# Reading a minibinder interface, one mutation at a time

The target is bacterial 2-C-methyl-D-erythritol 2,4-cyclodiphosphate synthase: MRIGNGFDIHSFGGNNPLIIGGVHIPYHKGLLAHSDGDVLLHSLADSLLGAAGLGDIGRLFPDTDRAYRGINSRCLLSKTMKMIIKNSYYVGNVDLTIIAQEPIMLPYIQKMRINIAEDLSINITNVNVKAKTSEGLGCVGRQEGIACQAVSLLFPC

The starting design is a 92-residue minibinder: SEKETLDRVFKMAVLFVRMFPDEEFEEAAQIQKKKFIERRGKLAGELFLEAARVLKRRTSPLLKQGLKVPAFEKIAKKTFKEVYKEFKKRHN

A model of the two together, with the target as the first chain:
């Protein structure tokens, strides 16, 4: 079995709606990104690539490639999963952390888990999502952006 | 172990059916069959391909209509049991 870790952080800014875990979260700010800004799914894809030894999300989906401009991050995750299974891996479980001062994430966590379980083709009990503040500390605490971390477990076929 | 191999075959069949669109499926599945043969033997690869093909045939229209993971898994478990039962008869 193999473990992967992913981390991503995005500034608030731009005109995008706030999308986390494939869920539209009502808020007056979105995240600045070339994609839809889904920092949770980006960190998840990053962790899957790390577990497979295939590099990171930036190498596979460069910001300079116009094909990915404005792309739905569930599409990026789907492309990542195709690579994972082509390399004869399947997902065991994932554990994800959202670090945000605002907005409150709790009402949206169950839908995030449903979306991720669908995208990874695993039972929802193998998808965990948790949210924390940074206790008012640092750039996340000052509400300058949102950070996410993901850990994934892959099994070889 | 035989149980571990069957579990791997089932999981990969599910993944290939769900993740590859119709036009990519057969080529991807054939490549995976070869990898199963290399790692787990000829019968594992043959079972994988047969299970994936049958499952694809049964579920592709439903997936296009939005079949969700829990309902898909129910069909997949039933399909795999049936395919494995017939597969064993041919290889005894």
């Amino acid at each position: 079995m193999r473990i992967g870790n992913g981390f991503d952080i995005h500034s608030f800014g731009g005109n995008n709606p706030l999308i986390i875990g494939g869920v539209h979260i009502p808020y007056h700010k979105g995240l600045l990104a070339h994609s839809d800004g889904d920092v949770l799914l980006h960190s998840l894809a990053d962790s899957l690539l790390g577990a497979a030894g295939l590099g990171d999300i930036g190498r596979l989906f460069p910001d300079t490639d116009r094909a990915y401009r404005g792309i739905n991050s569930r599409c990026l995750l789907s492309k990542t999963m195709k690579m994972i299974i082509k390399n004869s891996y399947y997902v065991g479980n994932v554990d994800l952390t959202i670090i945000a001062q605002e907005p409150i994430m709790l009402p949206y966590i169950q839908k995030m888990r449903i979306n991720i379980a669908e995208d990874l083709s695993i039972n929802i009990t193998n998808v965990n999502v948790k949210a924390k503040t940074s206790e008012g500390l640092g750039c996340v605490g000052r509400q300058e952006g949102i950070a996410c971390q993901a850990v994934s477990l892959l099994f070889p076929c | 172990s035989e149980k571990e191999t069957l579990d791997r075959v089932f999981k990969m069949a599910v993944l290939f059916v769900r993740m590859f669109p119709d036009e990519e499926f057969e080529e991807a599945a054939q490549i995976q069959k070869k990898k199963f043969i290399e790692r787990r033997g000829k019968l594992a690869g043959e079972l994988f391909l047969e299970a994936a093909r049958v499952l694809k045939r049964r579920t592709s229209p439903l997936l296009k209509q939005g079949l969700k993971v829990p309902a898909f898994e129910k069909i997949a478990k039933k399909t795999f049991k049936e395919v494995y039962k017939e597969f064993k008869k041919r290889h005894n």

The site on the target has a hydrophobic patch formed by M81, I85 and L120, bordered by K82 and K86. To one side lie S88, Y90 and the chain's last residues, P156 and C157. To the other, acidic E118 precedes a loop carrying S121, I122 and N123. The binder reaches across this surface with helix 1, joined by helix 2 and the beginning of helix 4.

Each trial makes one mutation in the template, meaning the best design so far. All structures and changes in binding described here are predicted, not measured.

## Trial 1: R to N at position 18

R18, on the binder's helix 1, forms a salt bridge with target E118 and hydrogen bonds to the E118 backbone and to S121. The N18 variant is predicted to bind worse.

Asparagine keeps the bond to S121 but lets go of E118, as do binder K68 and V69. A short, neutral side chain probably cannot replace arginine's reach and charge.

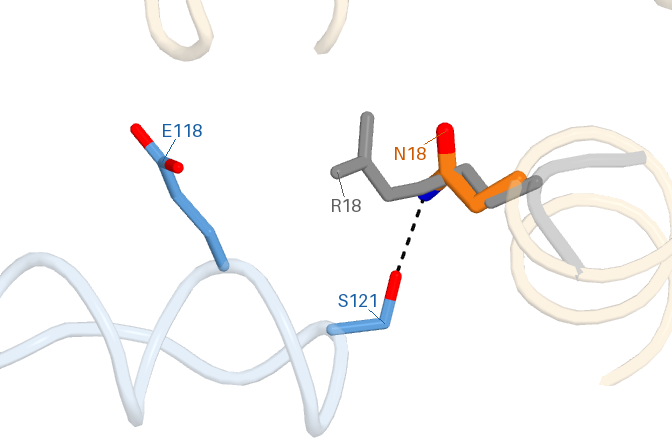
R to N at position 18 beside target E118 and S121, with the old side chain gray, the new one orange and target residues blue. Here and below, any dashes link polar atoms that lie close in one sampled model; the text goes by what most predictions agree on, which may be fewer bonds.

## Trial 2: V to R at position 69

Binder V69 begins helix 4, resting against target E118 and hydrogen bonding to it through the backbone. When arginine is modeled here, the complex is about as stable as before, so valine stays.

R69 forms a salt bridge with E118, touches target S121 and bonds to the backbone of I122. However, the original backbone bond disappears, binder K68 leaves E118, and binder M19 leaves target L120. Gains and losses may cancel.

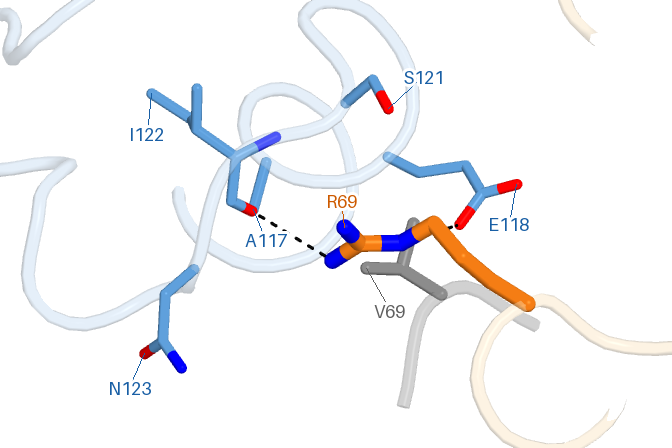
V to R at position 69, with target E118, S121 and I122.

## Trial 3: D to H at position 7

D7, on helix 1, only grazes target Y90. Judged against the template, histidine improves predicted binding, and H7 is carried forward.

H7 is just as marginal to Y90, and binder R8 loses its hydrogen bond to that tyrosine, so the contacts do not explain the gain. Removing a negative charge could matter, but that is conjecture.

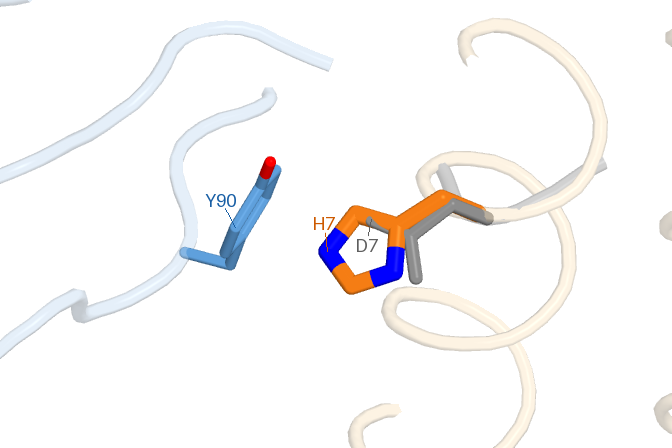
D to H at position 7, with target Y90.

## Trial 4: F to W at position 16

Binder F16 leans on target I85 in the hydrophobic patch. The W16 variant is expected to associate less readily than the template.

Tryptophan still meets I85, but binder M12 and Q32 both lose contact with target S88. The larger ring probably crowds its surroundings and displaces its neighbors.

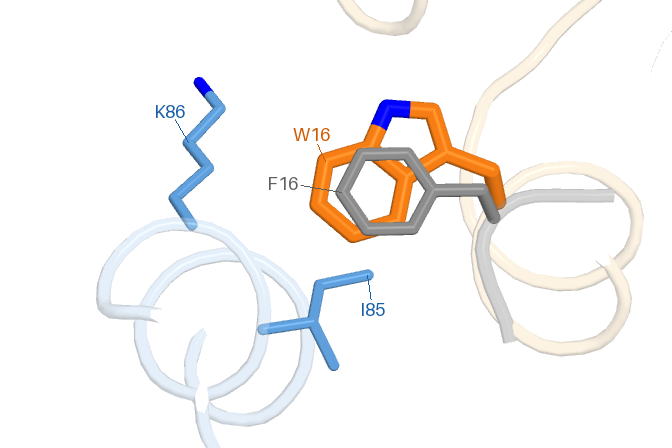
F to W at position 16, with target I85 and K86.

## Trial 5: Q to Y at position 32

Q32, on helix 2, hydrogen bonds to target S88. The Y32 variant is predicted to bind worse.

Tyrosine retains that bond and also presses against S88, while binder R8 regains its bond to target Y90. Yet binder M12 comes away from both S88 and Y90. The ring seems to win its place at the expense of more useful methionine packing.

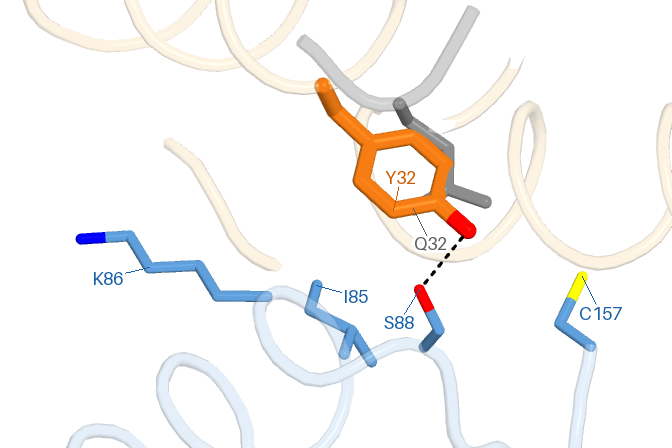
Q to Y at position 32, with target I85, K86, S88 and C157.

## Trial 6: P to K at position 70

Binder P70 sits in the first turn of helix 4 and only brushes target E118. When lysine is modeled here, the complex is strongly destabilized.

K70 finds no lasting partner. Binder R18 gains a bond to the E118 backbone but loses its salt bridge, K68 leaves E118, and M19 leaves target L120. Proline suits the start of a helix, and its rigidity may hold this corner of the binder in position.

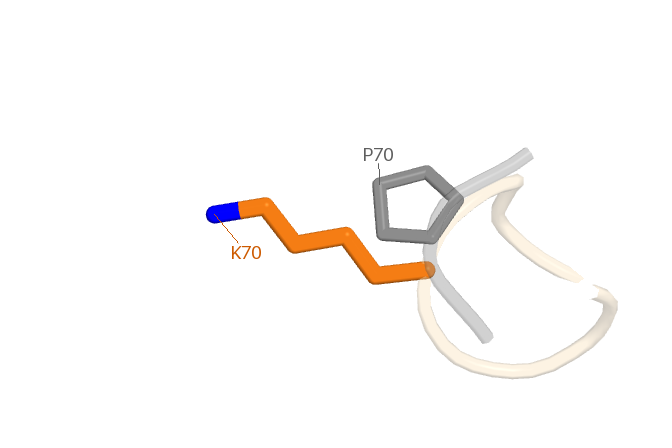
P to K at position 70, with the old binder laid onto the new pose and no target residue close enough to draw.

## Trial 7: R to S at position 18

In the current template, R18 has its salt bridge to target E118 and its hydrogen bond to S121. Relative to that template, serine greatly diminishes predicted binding.

S18 scarcely reaches S121. Binder K68 loses E118, V69 loses its backbone bond to it, and M12 separates from target I85. As with asparagine, the losses spread, suggesting that arginine anchors its neighbors too.

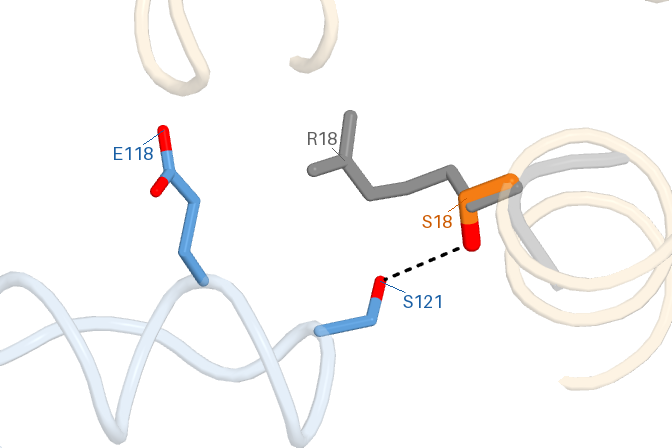
R to S at position 18, with target E118 and S121.

## Trial 8: V to F at position 69

Binder V69 still lies against target E118 and bonds to it through the backbone. The F69 variant is expected to associate more readily and becomes the template, with H7 retained.

Phenylalanine preserves the backbone bond while settling against target S121 and I122. Binder R18 gains a bond to the E118 backbone, although M19 loses target L120. The likely advantage over arginine is that the ring reaches the target's loop without sacrificing the backbone bond.

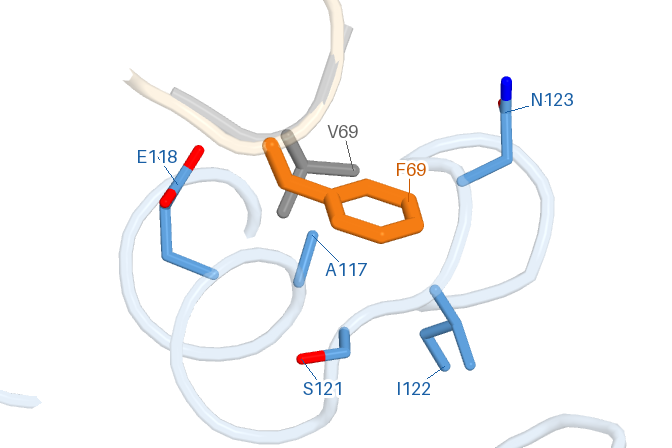
V to F at position 69, with target E118, S121 and I122.

## Trial 9: A to M at position 13

A13 lies on helix 1 but makes no consistent contact with the target. The M13 variant is predicted to bind about as well and is not kept.

Methionine finds no partner either, though binder R39 now touches target C157. The extra bulk probably points away from the interface.

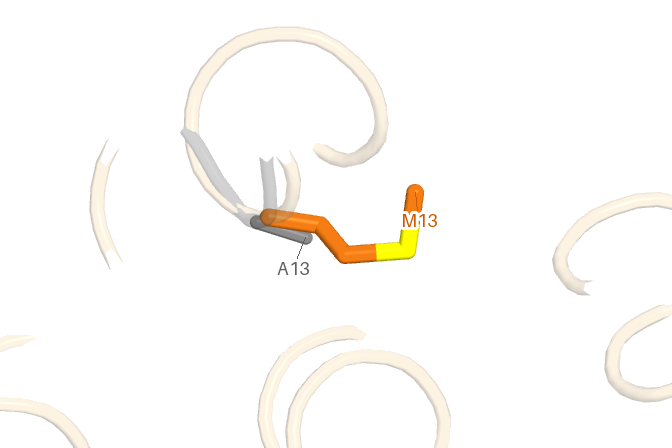
A to M at position 13, with no target residue close enough to draw.

## Trial 10: F to V at position 16

The ring of binder F16 rests on target I85. With valine modeled in its place, the complex is stabilized, and V16 joins H7 and F69 in the template.

Valine hardly touches I85, but binder M19 recovers target L120, and Q32 bonds to the I85 backbone and nestles against S88. Binder K35 gives up its bond to the backbone of target K86. Taken with the tryptophan result, this suggests that less bulk here lets neighboring residues fit more closely.

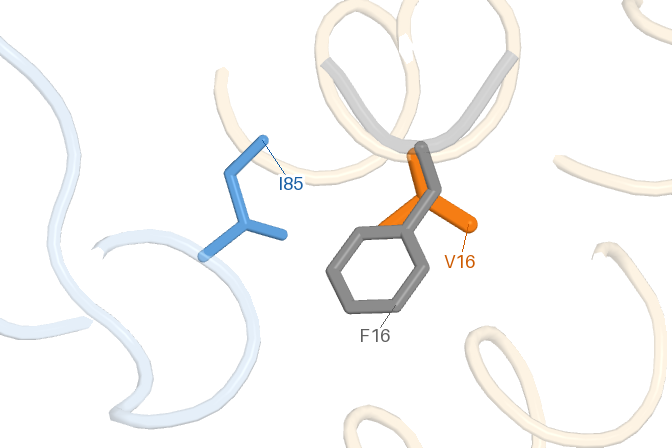
F to V at position 16, with target I85.

## Trial 11: L to T at position 15

Binder L15 spans target I85 and Y90. Compared with the template, threonine makes little difference to predicted binding, so leucine stays.

T15 keeps only I85, and binder M19 loses target L120. In exchange, binder R18 lies against target S121, while F69 touches target N123 and binder E73 hydrogen bonds to it. Closer contact with the loop may offset the lost hydrophobic packing.

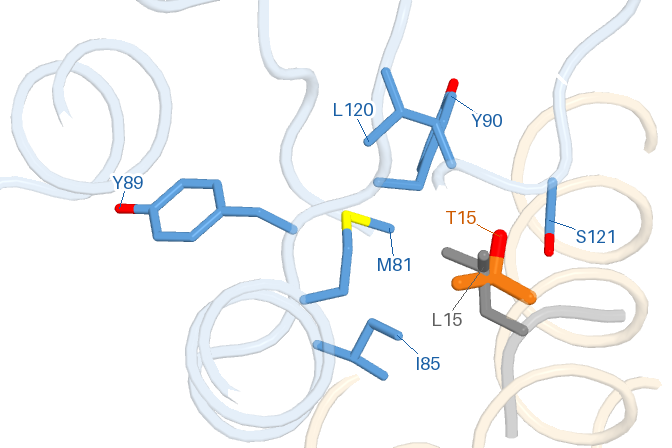
L to T at position 15, with target residues including I85, Y90 and L120.

## Trial 12: F to E at position 20

F20, in the loop after helix 1, covers target K82, I85 and K86. The E20 variant is expected to associate about as readily as the template, which stays unchanged.

Glutamate only skims I85 and forms no salt bridge with either lysine. Elsewhere, binder E73 bonds to target N123. The ring's contacts may be worth little, perhaps because they lie at an exposed rim.

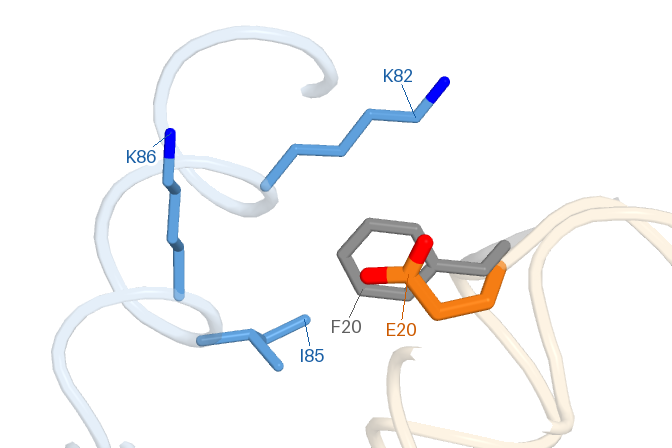
F to E at position 20, with target K82, I85 and K86.

## Trial 13: E to F at position 73

E73, on helix 4, makes only glancing contact with target N123. The F73 variant is predicted to bind about equally well and is not adopted.

The ring has no persistent target contact, and the other contacts are unchanged. This position seems too peripheral to matter much.

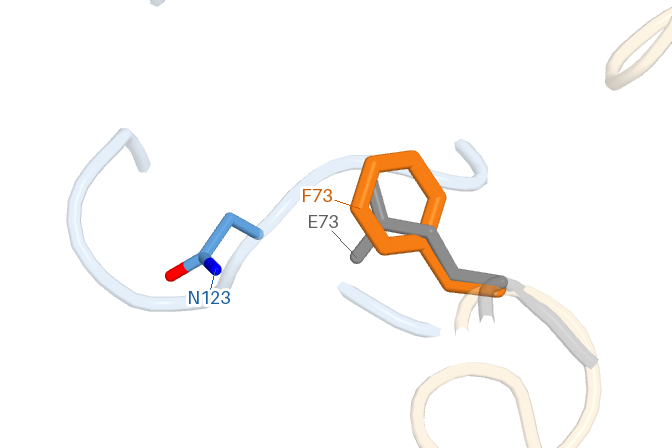
E to F at position 73, with target N123.

## Trial 14: F to M at position 20

Binder F20 lies across target K82, I85 and K86. When methionine is modeled here, stability is essentially unaffected, and F20 remains.

M20 keeps K82 and I85. Binder P21 also meets K82, and binder E24 gains a salt bridge to K86. Like glutamate, methionine points to a tolerant position where the ring is dispensable.

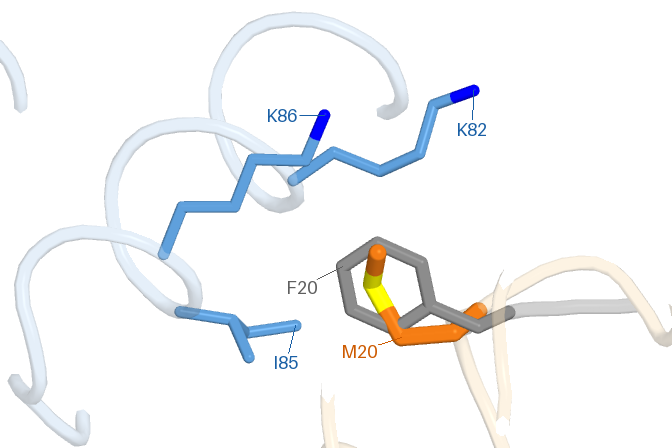
F to M at position 20, with target K82, I85 and K86.

## Trial 15: R to K at position 8

Binder R8 runs along target Y90 and C157 and hydrogen bonds to the P156 backbone. Against the template, lysine brings no clear change in predicted binding, so arginine stays.

K8 reproduces those contacts, and binder R39 picks up C157. A long side chain ending in a positively charged hydrogen bond donor appears sufficient.

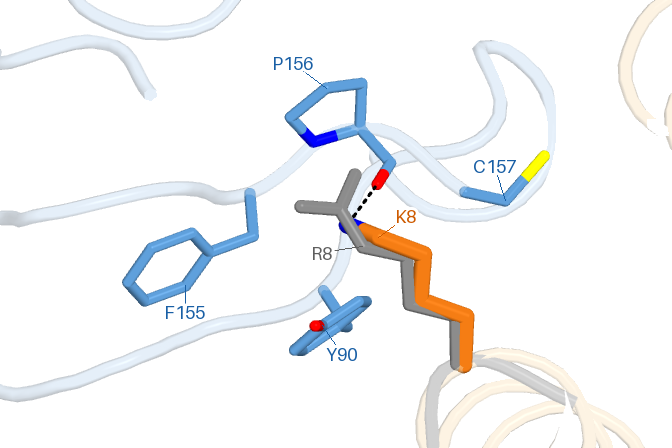
R to K at position 8, with target Y90, P156 and C157.

## Trial 16: M to T at position 19

Binder M19 sits among target M81, I85 and L120. The T19 variant is expected to associate about as readily as the template and is not carried forward.

Threonine holds on to M81 and I85 and trades L120 for K82. Its methyl group may supply enough nonpolar surface for this patch.

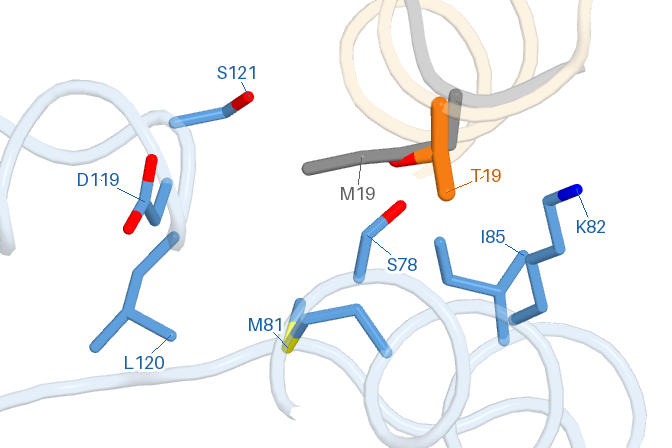
M to T at position 19, with target residues including M81, K82, I85 and L120.

## The final design and what this target wants

The best design combines D to H at position 7, F to V at position 16 and V to F at position 69. It is predicted to bind far better than the start, and its interface is modeled with confidence.

Its sequence is: SEKETLHRVFKMAVLVVRMFPDEEFEEAAQIQKKKFIERRGKLAGELFLEAARVLKRRTSPLLKQGLKFPAFEKIAKKTFKEVYKEFKKRHN

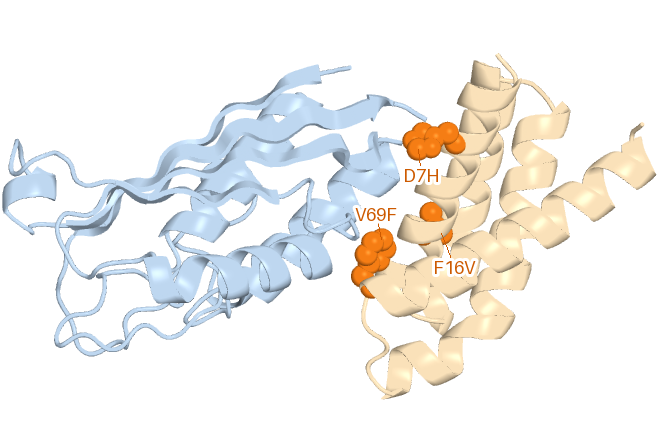
The whole final complex, with the target pale blue, the binder pale orange and side chains that differ from the start as orange spheres.

The predictions favor a firm hold around target E118. That means arginine at binder position 18 for the salt bridge, proline at 70 as a likely structural support, and an aromatic ring at 69 that reaches target S121 and I122 while the backbone stays bonded to E118. Short polar residues at 18 and lysine at 70 are best avoided.

Around target I85, S88 and Y90, they favor fit over bulk: a small hydrophobic residue at binder position 16, glutamine at 32 for hydrogen bonding, and room for binder M12. Tryptophan at 16 and tyrosine at 32 both cost M12 contacts and weaken predicted binding. Histidine is preferred to aspartate at 7, for reasons the contacts leave open.

Elsewhere the predictions allow more freedom. Either arginine or lysine at binder position 8 serves the target's C-terminal end. Positions 15 and 19 cover the hydrophobic patch but each accepts threonine, position 20 tolerates glutamate or methionine, and larger hydrophobic residues at 13 and 73 bring no clear gain.